# Fitting a minibinder to a four-helix bundle

A tryptophan on a loop is the landmark of this site on a four-helix bundle protein from Candidatus Cloacimonadota. Acidic residues lie beside it, and neighbouring helices offer a hydrophobic patch bordered by polar side chains.

Target sequence: MMHTDLEVYKASMLLVKHVYELAKDFPHDELWGLTSQMKRAATSIPTNIAEGAGRKSKKELLYFLNVSLGSLSELQTQLDIAVMLDFVKDKQKLEATVNISQSVKRQLLSLIKANDKPDSTV

Starting binder, an 86-residue miniprotein: MRYSADMNKEEREVFVREIQRDADEAMARHNATTPDTPKTAEAKYNYKVGYAAFMLAISFVRSGDKRDVDSAIRIYEKVKRILAKL

Every structure here is a model, and every effect on binding is computed from those models rather than measured. Each mutant carries replacements in the binder and is compared with the baseline, the best design up to that point.

## Along binder helix 2

What does F60H do? It is predicted to be very harmful. The binder's F60 rests against the target's G33 and Q37, whereas the histidine mutant cannot be placed with confidence. Glycine leaves its backbone exposed, and a nonpolar side chain may cover that surface better than a polar ring.

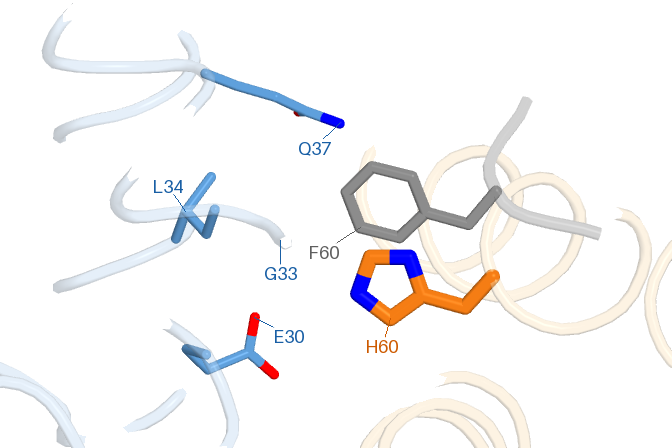
F60H near the target's E30, G33, L34 and Q37, with the old side chain gray, the new one orange and target residues blue. These views use one predicted model apiece and draw its polar contacts as dashes; the discussion ignores those that don't recur across predictions.

How does V49R/I82F fare? Expect a much weaker binder, with no reliable bound arrangement. In the baseline, V49 nestles against the target's D80, I81 and M84, and I82 on helix 3 also meets M84. Both replacements add bulk and one adds charge, so either could disrupt this patch.

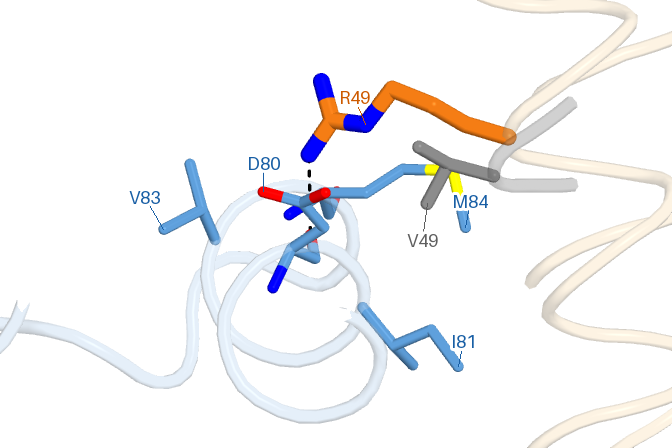
V49R beside the target's D80, I81, V83 and M84.

And A52H? This replacement is predicted to be harmless, though no help. Alanine only grazes the target's T77 and I81, while histidine settles against T77. The added contact brings no evident benefit, so the baseline stays.

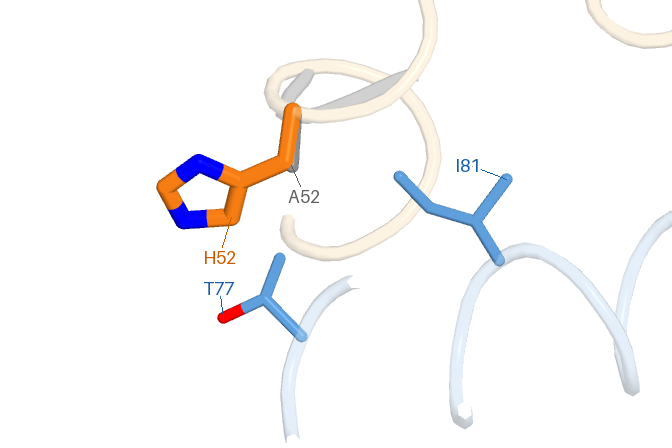
A52H with the target's T77 and I81.

## Across binder helices 2 and 3

What comes of F60L/D68E? The mutant is expected to be a much stronger binder and becomes the baseline. Leucine keeps a nonpolar contact with the target's G33, though it eases away from Q37. On helix 3, glutamate skims the target's W32 just as aspartate did, and the binder's I75 now leans on the target's L85. The helices may seat better, but neither replacement can take the credit alone.

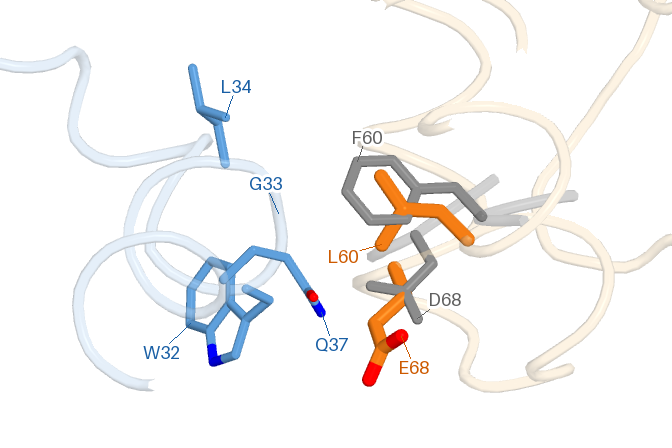
F60L/D68E with the target's W32, G33, L34 and Q37.

What happens with V49P? It is predicted to be harmful. Proline still reaches the target's D80 and M84 but lets go of I81. The binder's A52, L56 and L83 gain contacts, while N46 and I75 lose theirs and R74 loses its salt bridge to the target's E30. Proline lacks a backbone hydrogen-bond donor and may distort helix 2, which would explain such scattered changes.

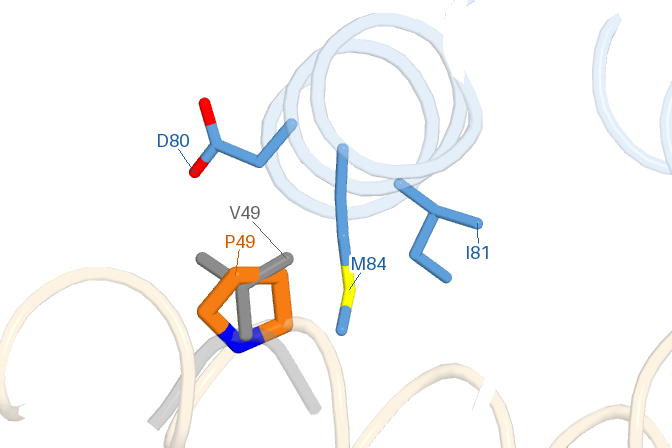
V49P against the target's D80, I81 and M84.

How about L56A/L83N? A much weaker binder is expected. L56 lightly brushes the target's L34, Q37 and I81, and alanine no longer reaches L34. Asparagine gives up L83's faint touch on the target's M84, and the binder's V79 comes off M84 too. These leucines may support the binder's own fold, although their effects cannot be separated.

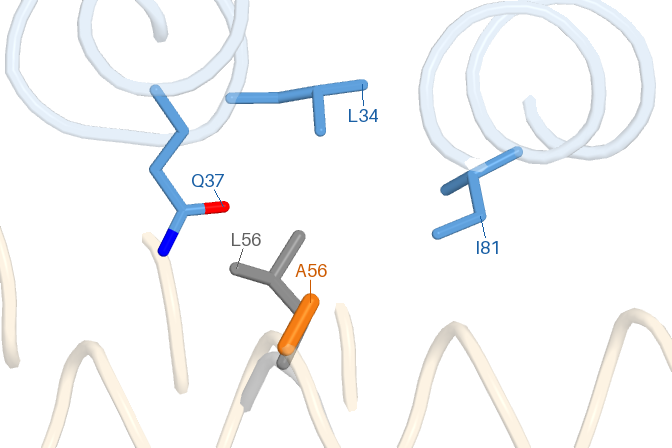
L56A near the target's L34, Q37 and I81.

What is the effect of I75L? The prediction is a weaker binder. Isoleucine sits against the target's L85, whereas leucine only grazes L85 and I81. The binder's N46 and L60 lose their packing and S71 its hydrogen bond, despite a new contact from L56 and a salt bridge from K78 to the target's E30. The two side chains are isomers, so shape is the likely issue.

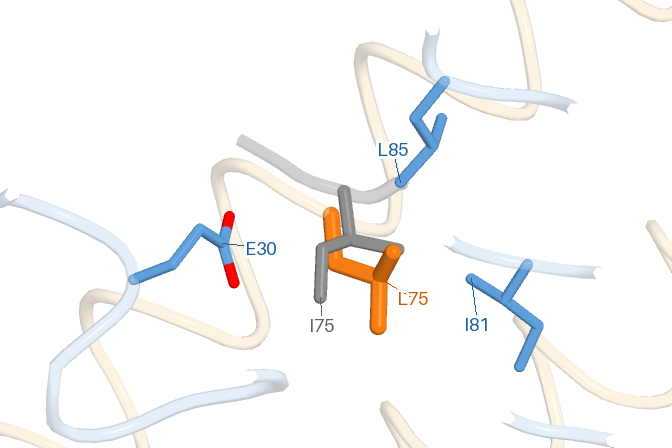
I75L among the target's E30, I81 and L85.

Where does A52V lead? It is predicted to be very harmful. Valine presses on the target's T77, and farther away the binder's R74 loses its salt bridge to the target's E30. Histidine was tolerated on the earlier baseline, so size alone is a poor explanation. Valine branches right next to the backbone, which may crowd this spot or strain the helix.

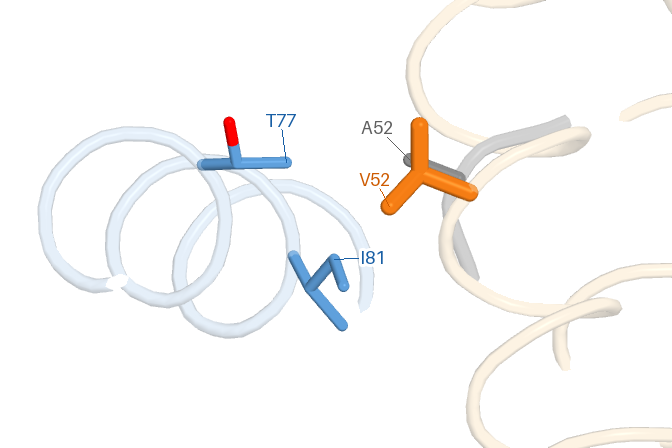
A52V beside the target's T77 and I81.

## Around the target's loop and polar residues

What about A52D/R74Y? This mutant is expected to bind far more weakly. Aspartate meets the target's T77, bringing charge to a formerly nonpolar position. On helix 3, R74 forms salt bridges with the target's D29 and E30 and hydrogen-bonds to the D29 backbone. Tyrosine trades all that for contact with the target's F87. Lost charge pairing is a plausible cause, but A52D may contribute.

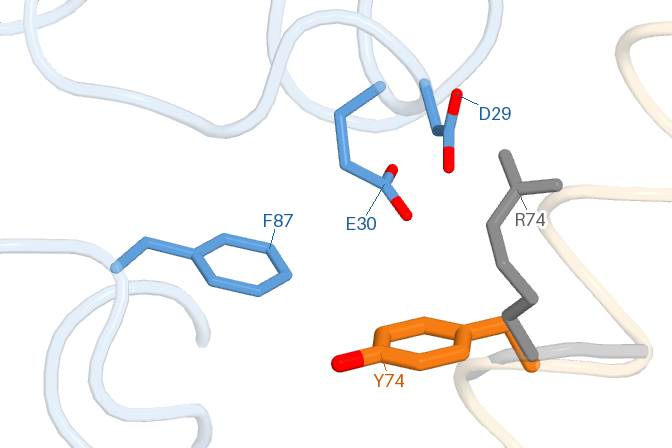
R74Y with the target's D29, E30 and F87.

How does R67N turn out? It is predicted to be harmful. Both arginine and asparagine lie against the target's W32, so the contacts do not explain the difference. In general, arginine's long chain and flat, charged tip suit an aromatic ring well.

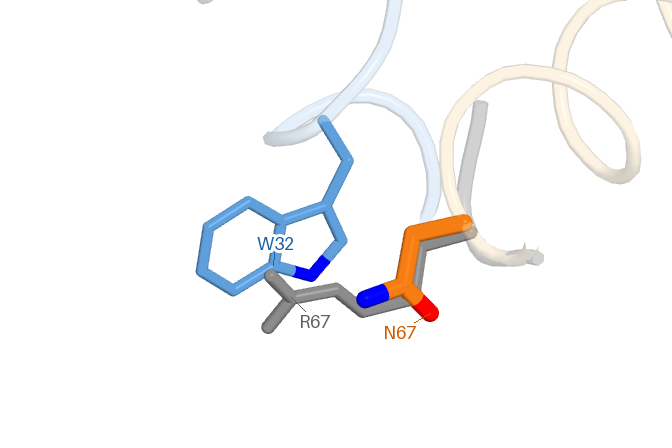
R67N next to the target's W32.

What does A52T/E68D bring? A large loss of binding is predicted. Threonine contacts the target's T77 and branches as valine does. The return to aspartate exchanges a light touch on the target's W32 for one on G33. The result fits a dislike of early branching at position 52, though shortening residue 68 could also matter.

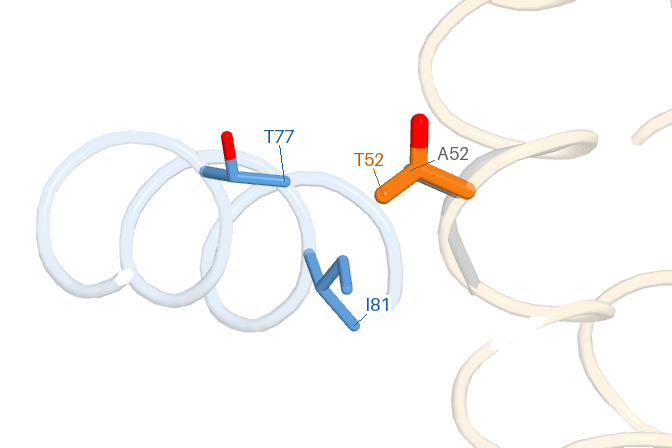
A52T with the target's T77 and I81.

And S59K? This replacement is predicted to be helpful, and it joins F60L/D68E in the baseline. Serine on helix 2 has no lasting contact with the target. Lysine reaches across to hydrogen-bond with the target's Q37 and form a salt bridge with its E74. These gains apparently outweigh the nearby positive charge of the target's R40.

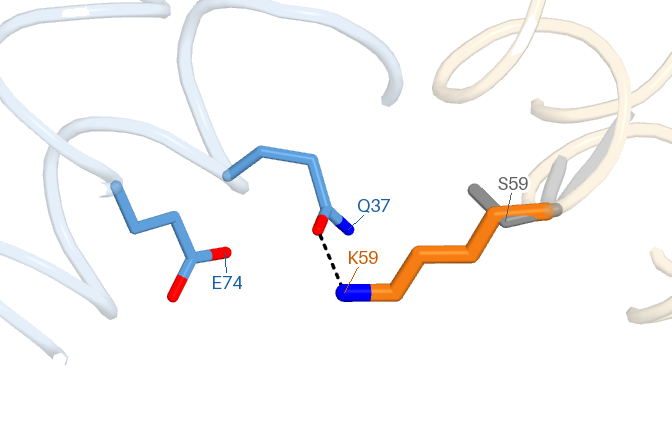
S59K with the target's Q37 and E74.

What follows from R74L? The mutant is expected to be a weaker binder. Leucine touches the target's E30 but cannot make arginine's salt bridges or hydrogen bond. The binder's N46 and V79 also leave the target's M84 as L83 moves onto it, and K78 loses a hydrogen bond. This single replacement supports the idea that the acidic pair favors a positive partner.

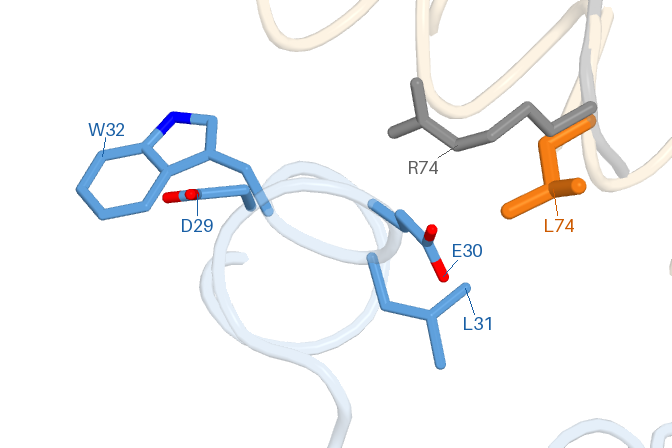
R74L near the target's D29, E30, L31 and W32.

How does E68M compare? It is predicted to be harmless, and the baseline is kept. Glutamate now rests on the target's W32, while methionine only brushes it. Neither the negative charge nor that closer contact seems essential.

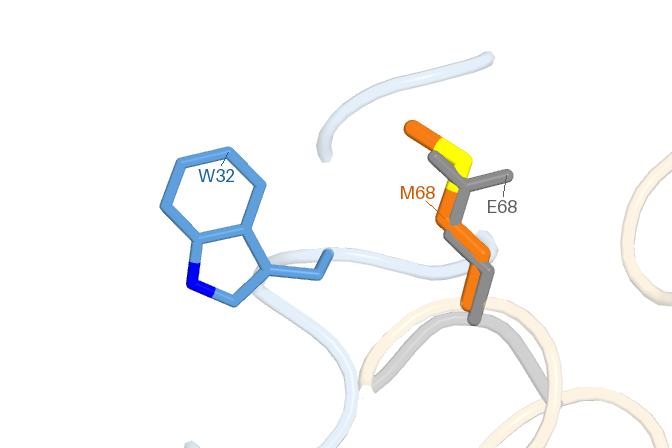
E68M beside the target's W32.

## The hydrophobic patch and its borders

What does G50S change? Binding is expected to stay about the same. Like glycine, serine on helix 2 just grazes the target's M84. The binder's A52 gains contact with the target's I81, while N46 loses its packing and K78 its hydrogen bond. There seems to be room for a small side chain, but no reward.

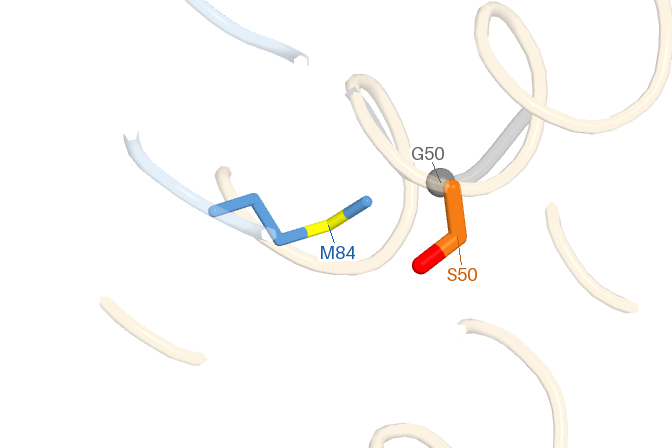
G50S near the target's M84.

What results from Y45R/S71T? The pair is predicted to be very harmful. On helix 2, tyrosine hydrogen-bonds to and lies against the target's D80, but arginine finds no stable partner. On helix 3, threonine abandons serine's hydrogen bond to the target's E30, instead touching L31 and bonding to the W32 backbone. The binder's R74 also loses its hold on the target's D29. A shift along this loop may be responsible, though neither replacement is isolated.

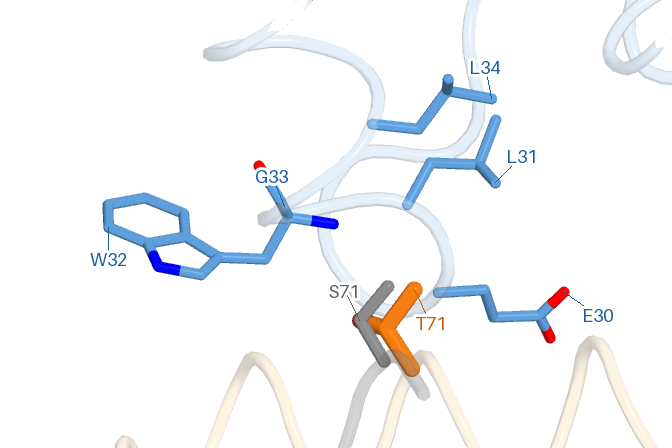
S71T among the target's E30, L31, W32, G33 and L34.

How about K78M? It is predicted to be harmless, without improving on the baseline. Lysine on helix 3 lies along the target's L85 and hydrogen-bonds to its backbone. Methionine drops the bond but touches both L85 and F87, so nonpolar contact may make up for it.

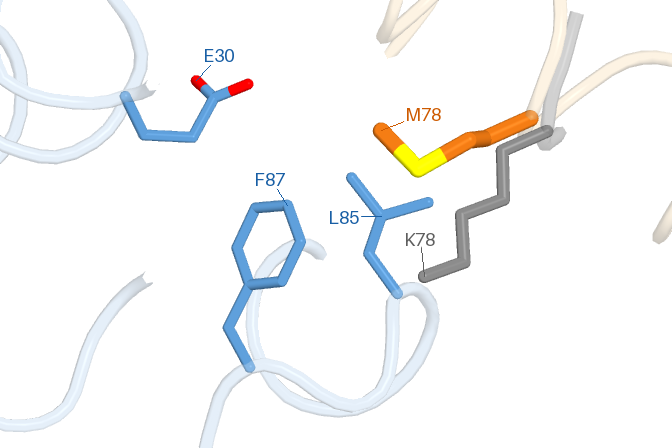
K78M with the target's E30, L85 and F87.

What happens with Y45R/I75N? Little change in binding is expected, and the baseline stands. Arginine again loses tyrosine's contacts with the target's D80. Asparagine keeps isoleucine's contact with the target's L85 and adds a hydrogen bond to E30. This casts suspicion on S71T in the earlier pair, although I75N could be offsetting a cost of Y45R.

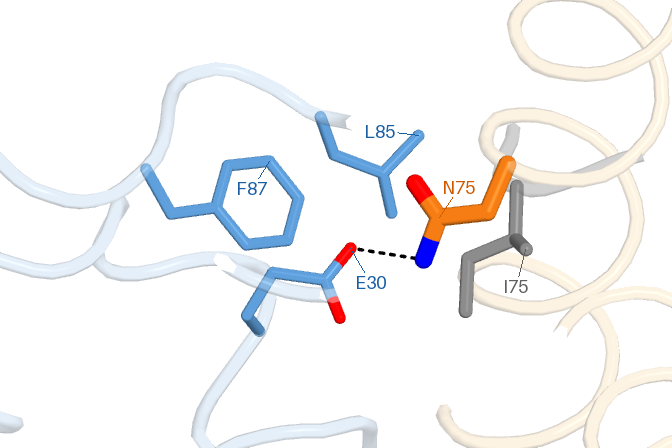
I75N with the target's E30, L85 and F87.

And Y45F/K59R? Together they are predicted to be harmless, but offer no gain. Phenylalanine stays against the target's D80 without the hydrogen bond. Arginine keeps the salt bridge to the target's E74, while losing both the bond to Q37 and the closeness to R40. Gains and losses may cancel.

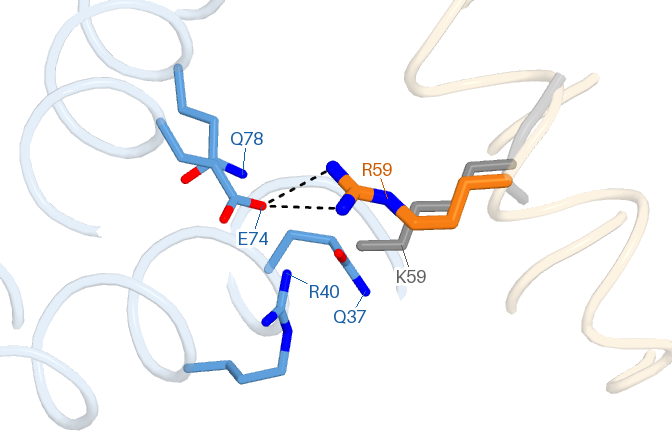
K59R near the target's Q37, R40, E74 and Q78.

## What this target wants

The best design carries S59K/F60L/D68E. It has a confidently modelled interface and is expected to be a much stronger binder than the start.

Final binder: MRYSADMNKEEREVFVREIQRDADEAMARHNATTPDTPKTAEAKYNYKVGYAAFMLAIKLVRSGDKREVDSAIRIYEKVKRILAKL

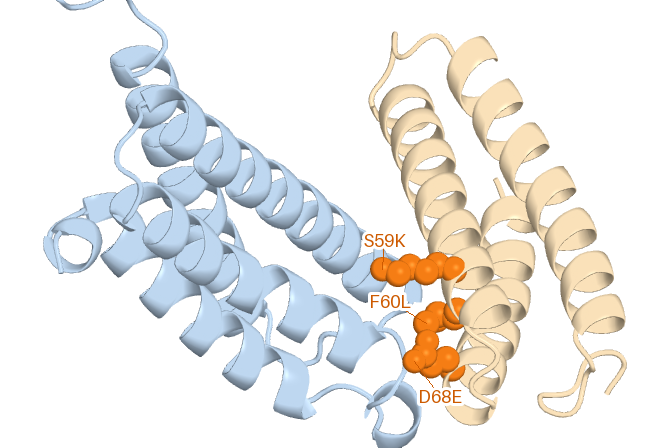
The final complex, with the target pale blue, the binder pale orange and side chains that differ from the start as orange spheres.

At the hydrophobic patch formed by the target's I81, M84 and L85, the predictions favor moderately sized nonpolar side chains: the binder's V49, A53, I75, V79 and I82. Shape matters at position 75, where leucine fares worse than isoleucine, yet asparagine is tolerated alongside Y45R. Over the target's G33 and Q37, they favor the binder's L60, introduced together with E68, with L56 kept nearby.

Around that patch, the models favor long, positive side chains on the binder: R74 for the target's D29 and E30, K59 for its Q37 and E74, and R67 against its W32. The binder's small S71, bonded to the target's E30, also looks worth keeping. Binder positions 45, 50, 68 and 78 appear more forgiving.

The predictions argue against proline at binder position 49, early branching at 52, histidine at 60, asparagine at 67 and loss of the positive charge at 74. They also disfavor enlarging 49 and 82 together or removing the leucines at both 56 and 83.